# Substitutions in a nanobody against a DUF1257 protein

The target was a DUF1257 domain-containing protein from a Deltaproteobacteria bacterium.

Target sequence: MSKIVTIQTEFRDGVVLKDTLESLGYRVEEEGENALSARKGRATLLTFRRRSSGTFETLVDIERSHNDTLDEIKQRYAMLKILEETEKAGFSCVKQEVDGERNLKLVVRKWQAA

Starting nanobody, numbered sequentially along the chain: QVQLQESGGGLVQAGDSLRLSCTTSGSTYSIYRTGWFRQAPGEEREFGASITRISIARYADSVKGRFTISRDNAKNTVYLQMNSLKAEDTAVYYCAAITGYVVLRLEDVDYWGQGTQVTVSS

A model of the two together, with the target as the first chain:
Amino acid sequence: MSKIVTIQTEFRDGVVLKDTLESLGYRVEEEGENALSARKGRATLLTFRRRSSGTFETLVDIERSHNDTLDEIKQRYAMLKILEETEKAGFSCVKQEVDGERNLKLVVRKWQAA
Amino acid sequence: QVQLQESGGGLVQAGDSLRLSCTTSGSTYSIYRTGWFRQAPGEEREFGASITRISIARYADSVKGRFTISRDNAKNTVYLQMNSLKAEDTAVYYCAAITGYVVLRLEDVDYWGQGTQVTVSS
């Protein structure tokens, strides 16, 4: 018997959320501006629905869920929001590294055309 | 794993407009930036424009104000609208993409299209 739980998130930006999920290898289907479904492989399905507060909630089958999956999504979302803000401010990423602990490190500089 | 296909090149006269398309296919989820380089005869490839998946665009100074890059996510396609074309814009235009988040630089490009010729006659 499956048990479905609703988990609240801090995600507000559906465009960035979609980009986050796609960058992690999910195939994303949008249902208007307020719902996303994301699939990876044969068995993984994530569902996000926007609440009246403006943040998304996700539906999780707790017998099949992996807590590190949502943590990975949260981390990538936060990084992409920061990258978007820094690029809008006139900076761009000139170097990236992944360390042995899977941390993504970005070096940004003020963008200059060549 | 990722394929880039350009289209829309051709012969036009100075002052004309032309729109190039770059369609991506395959494992596209790793591509954050897509853009365009161009190569005139006897020259090195040079950066033209790039766009992120969240539609932040960058331009070389030589095309800024005349070219506009855009994207259509439903079609996995990036467009380059080229207005007020000059003879100096004559080149083969290559779609390019990079894995990861660094700016689109010639030495870091991971995927290239085959190129489409743009010729601007006076």

All structures here were modelled, and every effect on binding is a prediction drawn from them, not a measurement.

## Step 1: R33K + R53L + G100A

The starting nanobody was the first template, meaning the best design so far. Its R33 (CDR1) and R53 (CDR2) formed salt bridges with target E87 and D19, respectively, while G100 (CDR3) grazed target Q96. Relative to the template, these substitutions greatly weakened the predicted association.

The variant had no reliable pose and was dropped. Lysine shortens one charged side chain, leucine removes another, and alanine restricts a flexible backbone, but their effects could not be separated.

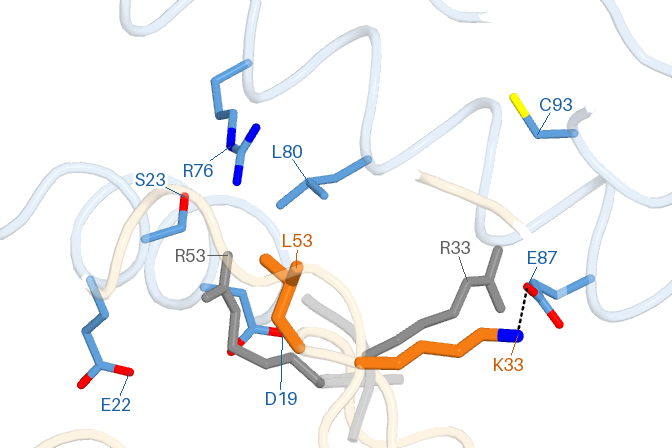
R53L and R33K near target D19, L80 and E87, with old side chains gray, new ones orange and target residues blue. Throughout, dashed lines are the polar contacts of just the one model drawn; the text goes by what most predictions agree on, which may be fewer bonds.

## Step 2: R33Y + Y101F

Binder R33 paired with target E87. In CDR3, Y101 lay against target L80, L83 and L104, its backbone hydrogen-bonded to Q96. Predicted affinity following the substitutions turned out essentially unchanged, so the template stayed.

Y33 packed against target E87 and hydrogen-bonded to it, apparently substituting for the salt bridge. F101 kept the backbone bond and contacted target R76, M79, L80, L83 and Q96, suggesting that its hydroxyl was dispensable. Binder R58 gained contact with target E87 but lost a hydrogen bond to S92.

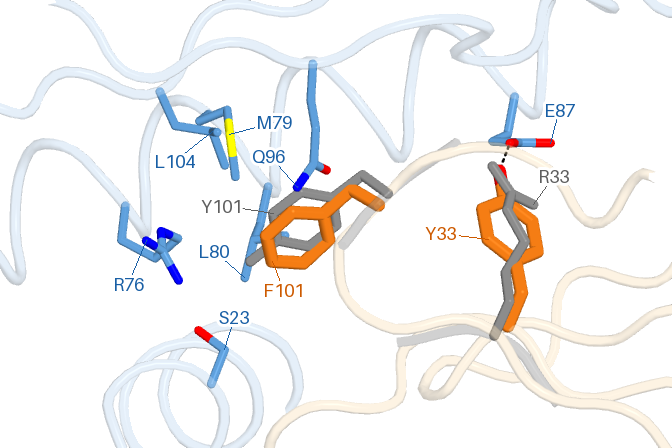
Y101F and R33Y with target M79, L80, E87 and Q96.

## Step 3: R53N + V103Y + R105V

Binder R53 paired with target D19. In CDR3, V103 rested on target S92 and bonded backbone to backbone with C93, while R105 hydrogen-bonded to the backbone of target V94. Under these substitutions, modelled affinity moved sharply downward.

No credible pose emerged, and the template stood. Valine suits extended backbone pairing, which a bulky tyrosine might disturb, though both arginines disappeared too.

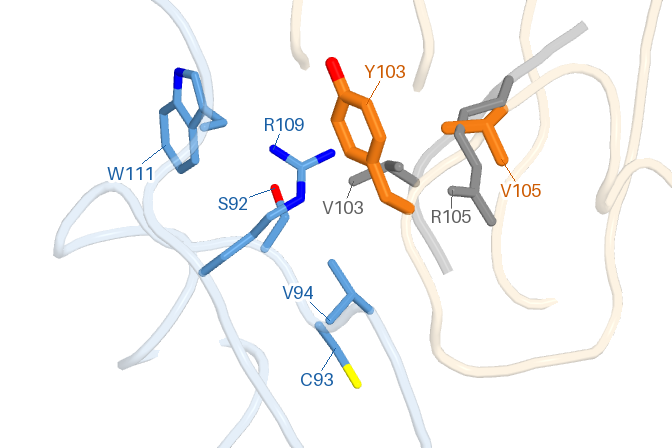
V103Y and R105V beside target S92, C93 and V94.

## Step 4: Y29D + R33Y + R53L

Y29 in CDR1 only brushed target E22 and S23, while binder R33 and R53 held their salt bridges to target E87 and D19. Set against the template, this variant was predicted to be a stronger binder, and it became the new template.

D29 made a backbone hydrogen bond with target R76, Y33 hydrogen-bonded to target E87, and L53 settled against target S23 and L80. Binder Y32 and I54 also reached L80 as Y101 left it, and binder N73 bonded to target D19. Better burial of that helical leucine may have outweighed the lost salt bridges. R53L had also appeared in step 1, so it could not explain that collapse regardless of context.

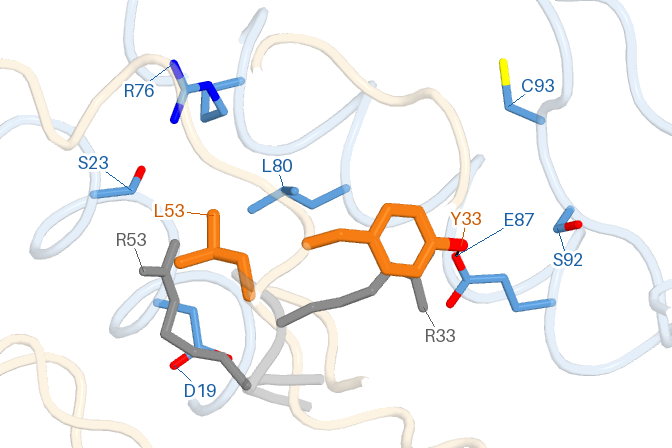
R53L and R33Y with target D19, S23, L80 and E87.

## Step 5: Y32F + I56R

Y32 in CDR1 covered target L80 and L83 and hydrogen-bonded to E87. I56 in CDR2 leaned on target E84 and E87. My reading of the prediction is that the pair weakened binding severely.

The variant could not be placed reliably and was discarded. Phenylalanine cannot make the hydroxyl's hydrogen bond. Arginine looks attractive beside glutamates, but may fit their stems less well than isoleucine.

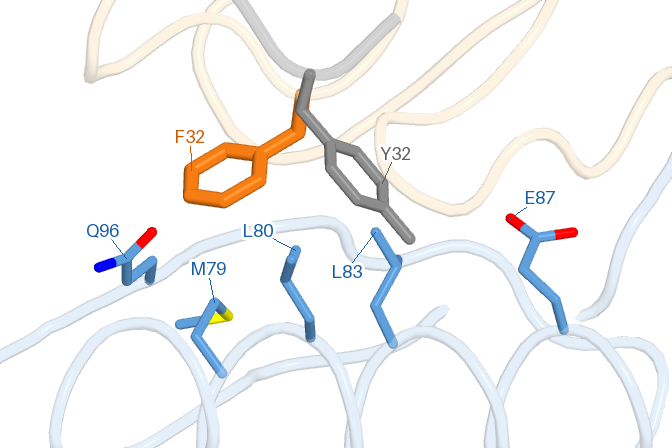
Y32F near target L80, L83 and E87.

## Step 6: D29S + I54L

Binder D29 had a backbone hydrogen bond with target R76, and I54 in CDR2 touched target D19, L80 and E84. Relative to the template, the substitutions strengthened the predicted association, and both were carried forward.

S29 preserved the backbone bond, which evidently did not need aspartate. L54 kept the old contacts and added target V16. Leucine branches farther from the backbone, which plausibly extended its hydrophobic reach, although the serine may also have contributed.

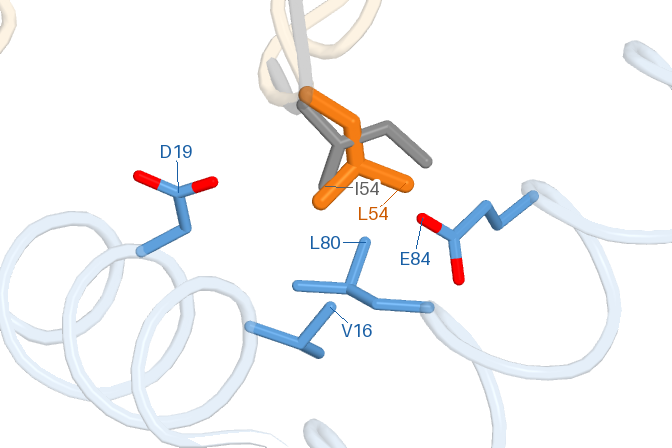
I54L among target V16, D19, L80 and E84.

## Step 7: Y59F + Y101L + R105V

Y59 in CDR2 skimmed target W111 and A113. Binder Y101 contacted target M79, L83 and L104, with its backbone bond to Q96, and R105 touched and hydrogen-bonded to target V94. Predicted affinity turned out much lower, and the template was retained.

L101 kept the backbone bond and sat among target M79, I82, L83, C93 and L106, but F59 and V105 made no lasting contact. Binder Y32 gained target R76 and M79, while binder F47, L53 and R58 lost interactions with target W111, S23 and the E87 backbone, respectively. Leucine may have burrowed in at the expense of the wider fit, or losing R105 may have been the problem.

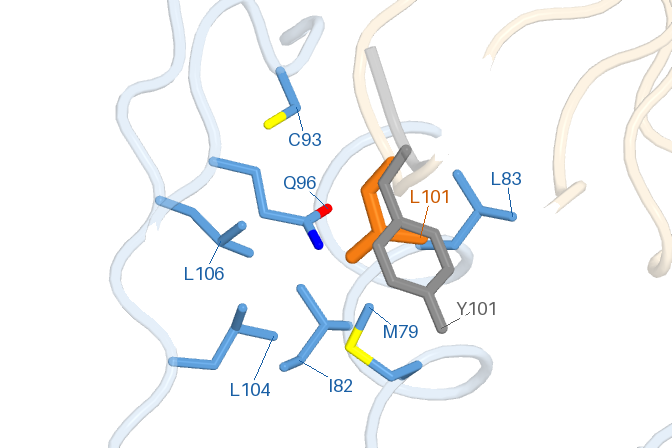
Y101L with target M79, I82, L83, C93 and L106.

## Step 8: L53P + G100A + Y101F

Binder L53 lay on target S23 and L80, G100 was just within reach of target Q96, and Y101 sat against target M79, L83 and L104. Under these substitutions, computed affinity fell steeply.

With no dependable pose, the variant was dropped. Y101F had been tolerated in step 2, making the others likelier causes. Proline could distort CDR2, and G100A, also present in step 1, could block a backbone shape that needs glycine.

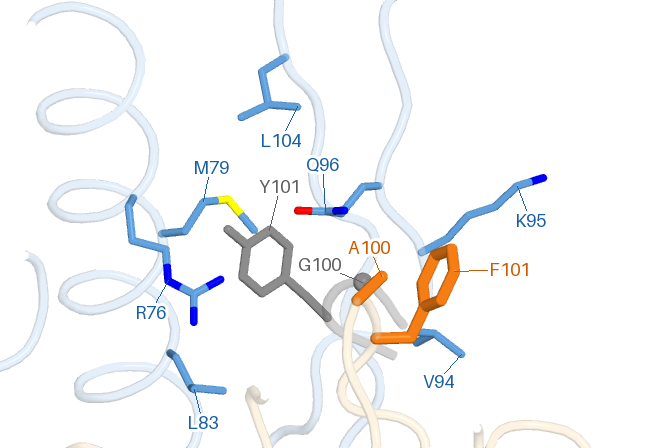
Y101F and G100A near target M79, L83 and Q96.

## Step 9: S29K + R58V

Binder S29 had the backbone bond with target R76. R58 in CDR2 hydrogen-bonded to the backbones of target E87 and F91 and lay against W111. Set against the template, the variant was a far weaker predicted binder.

It yielded no trustworthy pose and was not kept. Arginine can donate hydrogen bonds to backbone carbonyls near a helix end, which valine's side chain cannot. Lysine near target R76 might have added repulsion.

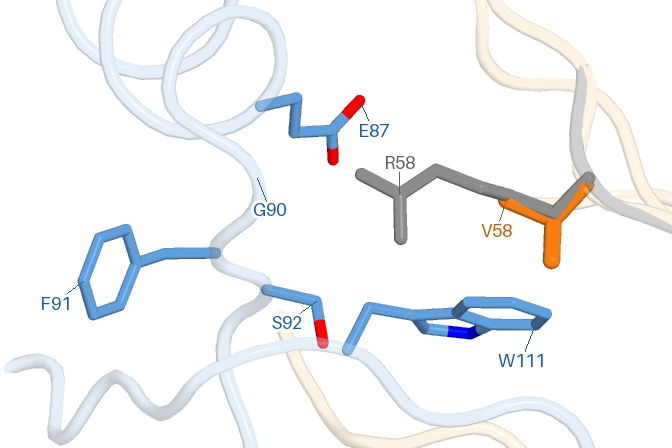
R58V laid onto the earlier design's pose, with target E87, F91 and W111.

## Step 10: T52R + L53R + R58Q

T52 in CDR2 hardly reached target E87, binder L53 covered target S23 and L80, and binder R58 held the backbones of target E87 and F91. I read the model as predicting much weaker binding.

The pose was unresolved, and the template stayed. Arginine at 53 had worked in the starting design, so suspicion falls more on crowding at 52 or on the shorter, uncharged glutamine at 58.

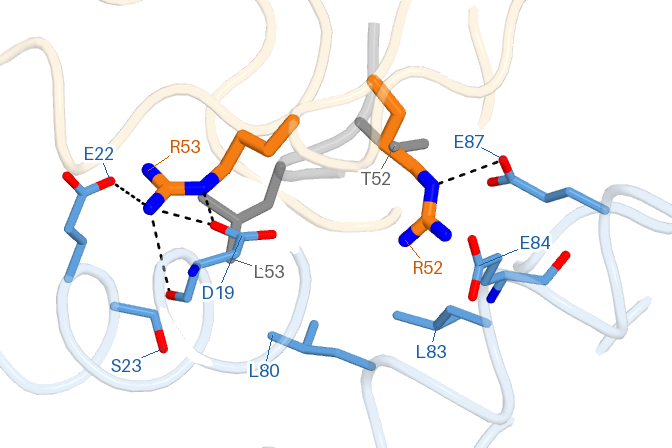
L53R and T52R near target D19, S23, L80 and E87.

## Step 11: S29N + L54S + R105Q

Binder S29 bonded through the backbone with target R76, L54 nestled among target V16, D19, L80 and E84, and R105 engaged target V94. Relative to the template, these substitutions greatly weakened the modelled association and were discarded.

N29 kept the backbone bond, but S54 merely grazed target D19 and E84, and Q105 had no persistent partner. Binder L53 lost target S23, and binder N73 lost target D19 and E22, although Y33 gained packing on target E87. Small, polar serine probably left the hydrophobic patch uncovered, with the loss at 105 possibly adding to the cost.

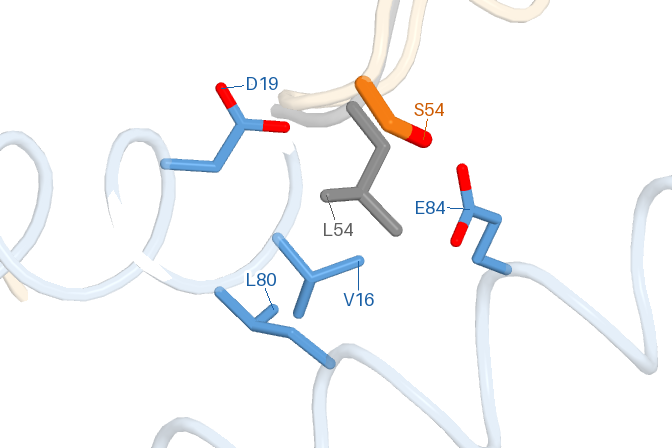
L54S with target V16, D19, L80 and E84.

## Step 12: Y32W + L53I + R58G

Binder Y32 touched target L80, L83 and E87, hydrogen-bonding to the last. Binder L53 rested on target S23 and L80, and R58 spanned target E87, F91 and W111. Predicted affinity turned out far lower.

No convincing pose was found, so the template remained. Glycine removed the R58 side chain entirely, matching the pattern of steps 9 and 10, though the larger tryptophan or differently branched isoleucine could also have fitted poorly.

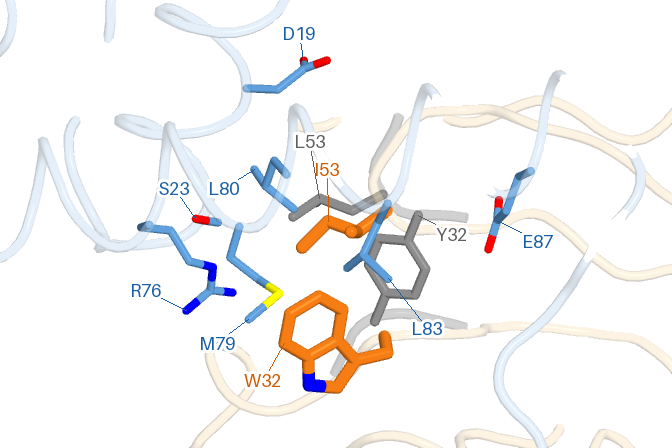
Y32W and L53I laid onto the earlier design's pose, near target S23, L80, L83 and E87.

## Step 13: S29R + Y59F + G100N

Binder S29 had its backbone bond with target R76, while Y59 lightly touched target W111 and A113, and G100 lightly touched target Q96. Under these substitutions, expected affinity moved far downward.

The variant lacked a reliable pose and was dropped. Such sparse contacts explain little. Replacing G100 again suggested a backbone constraint, but a positive charge near target R76 was another candidate.

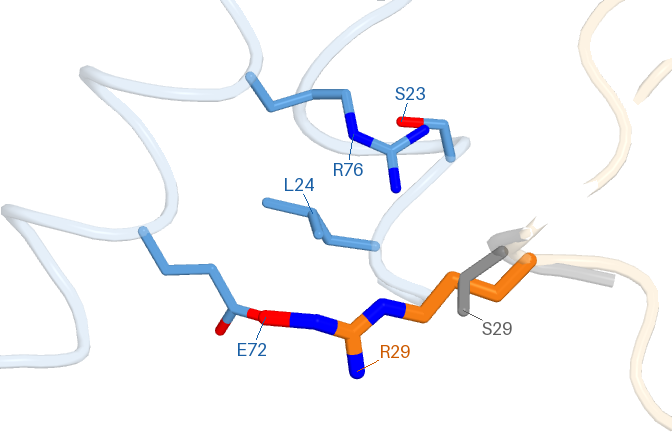
S29R near target S23, E72 and R76.

## Step 14: S29F + L53R + Y59H

Binder S29 bonded with target R76, L53 contacted target S23 and L80, and Y59 sat at the fringe by target W111 and A113. Set against the template, this variant was a stronger predicted binder and replaced it.

F29 packed against target E22 and S23, R53 restored the salt bridge to target D19, and H59 only brushed target W111. Binder Y33, I56 and Y101 gained packing on target E87, K88 and Q96, respectively. Binder L54 lost target L80, and N73 lost target D19 and E22. The ring and salt bridge probably gripped this helix better together, though neither was tested alone.

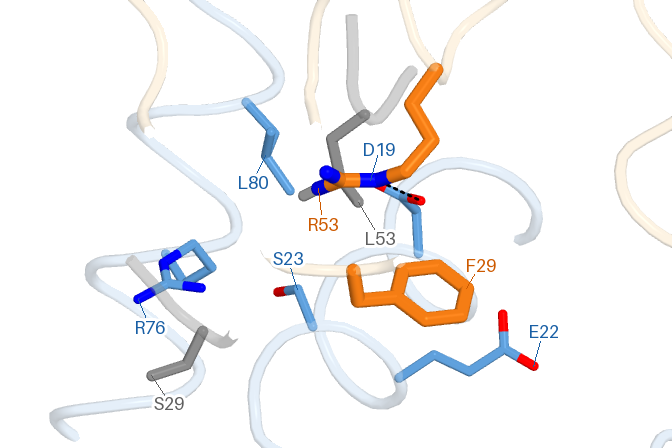
L53R and S29F with target D19, E22 and S23.

## Step 15: Y33N + T52H + V103F

Binder Y33 and T52 both pressed against target E87, with Y33 also hydrogen-bonding to it. Binder V103 touched target S92 and paired with the C93 backbone. My reading is that predicted binding weakened drastically.

No firm pose emerged, and the template held. Asparagine may be too short to reach E87, histidine may crowd it, and an aromatic ring at 103 was again suspect.

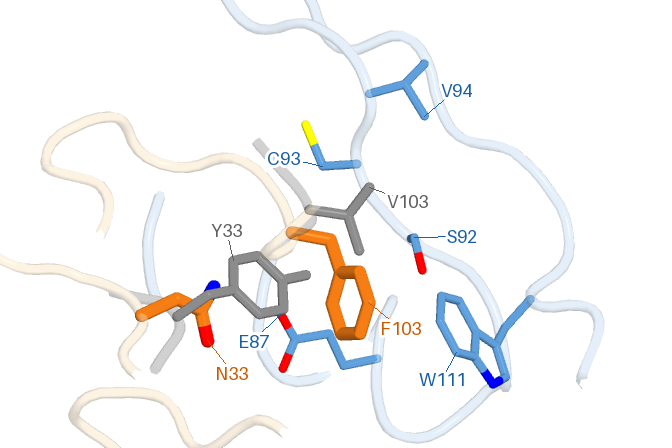
V103F and Y33N near target E87, S92 and C93.

## Step 16: F29T + Y101I

Binder F29 lay on target E22 and S23. Binder Y101 contacted target M79, L80, L83 and Q96, with a backbone bond to Q96. Relative to the template, the pair greatly weakened the predicted association and was not kept.

T29 scarcely reached the helix. I101 touched target M79, L83, C93, Q96 and L106 but lacked the L80 contact and backbone bond, and binder I56 lost target K88. Together with step 7, this suggested that position 101 prefers a ring to an aliphatic chain, although reduced packing at 29 may share the blame.

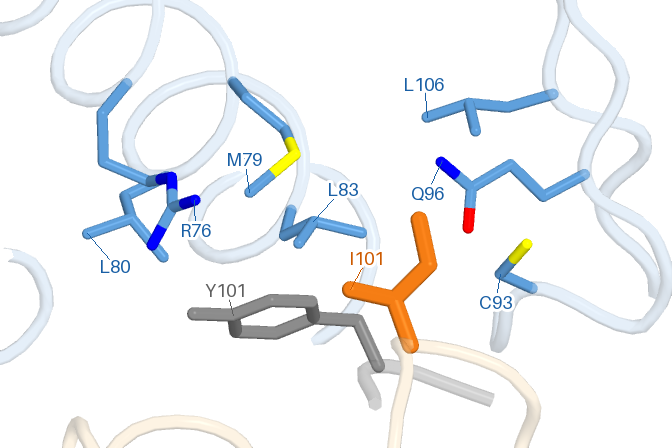
Y101I with target M79, L83, Q96 and L106.

## Step 17: F29P + R105D

Binder F29 covered target E22 and S23, while R105 by now barely reached target V94. Predicted affinity turned out much lower, leaving the template in place.

P29 touched only target S23, and D105 made no stable contact. These small changes do not readily explain so large a drop. Proline may have reshaped CDR1, or the charge reversal may have unsettled CDR3.

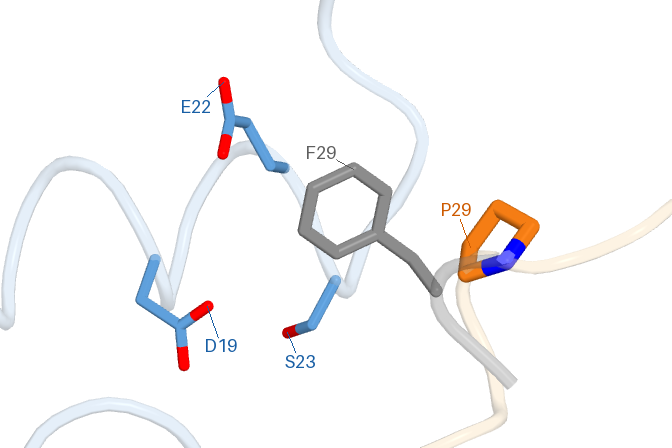
F29P beside target D19, E22 and S23.

## Step 18: F29L + Y33L + V103L

Binder F29 sat on target E22 and S23, Y33 packed against and hydrogen-bonded to target E87, and V103 lay along target S92 and C93. Under these substitutions, modelled affinity dropped sharply.

The variant had no credible pose and was discarded. Leucine at 33 cannot hydrogen-bond to the glutamate, and at 103 it lacks valine's strand-favoring branching. Either could have mattered, as could losing the ring at 29.

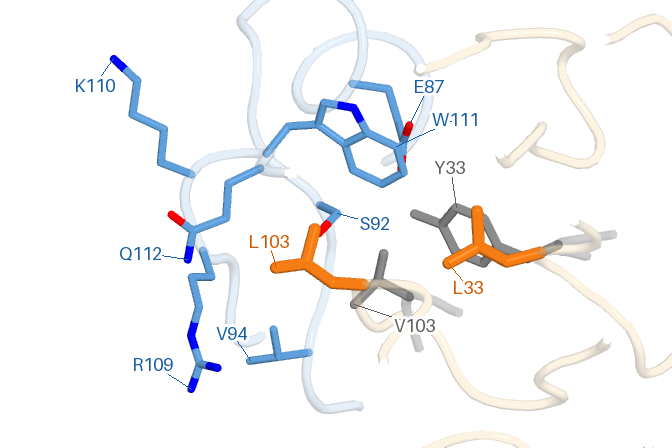
V103L and Y33L near target E87, S92 and V94.

## What the target wants

The best design came from step 14 and carried Y29F + R33Y + I54L + Y59H, with R53 back as it began. It was predicted to bind far better than the start, with moderate confidence in the modelled interface.

Final sequence: QVQLQESGGGLVQAGDSLRLSCTTSGSTFSIYYTGWFRQAPGEEREFGASITRLSIARHADSVKGRFTISRDNAKNTVYLQMNSLKAEDTAVYYCAAITGYVVLRLEDVDYWGQGTQVTVSS

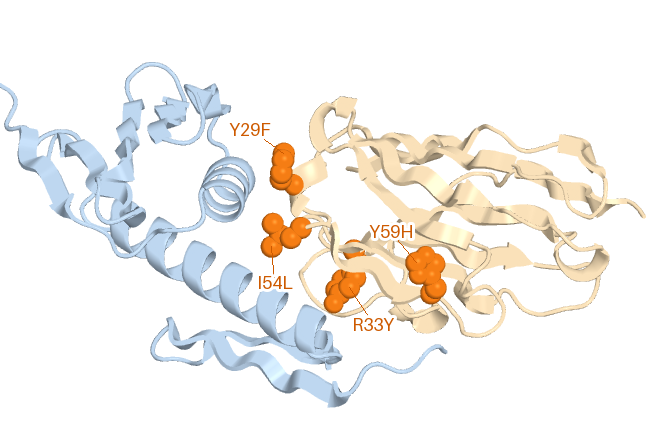
The final complex, with the target pale blue, the binder pale orange and side chains that differ from the start as orange spheres.

Along the target's helices, the predictions favored aromatic binder residues at 32 and 101 over L80 and L83, and leucine at 54 reaching V16. Binder F29 over target E22 and S23 worked well alongside R53 paired with target D19, although both positions accepted other residues. Target E87 was a hub, met by a hydrogen bond from binder Y33, packing from T52 and I56, and a salt bridge from R58, which also held the backbones of target E87 and F91.

Along the target's strand, the predictions favored compact valines in CDR3: V102 against target V94 and K95, and V103 pairing with the C93 backbone. In the framework, binder F47 rested on target W111.

The predictions argued against replacing binder Y32, R58, G100 or R105, enlarging T52 or V103, and using serine at 54, aliphatic residues at 101, or short side chains at 33. Those substitutions always came with others, so each warning is an inference from combined changes.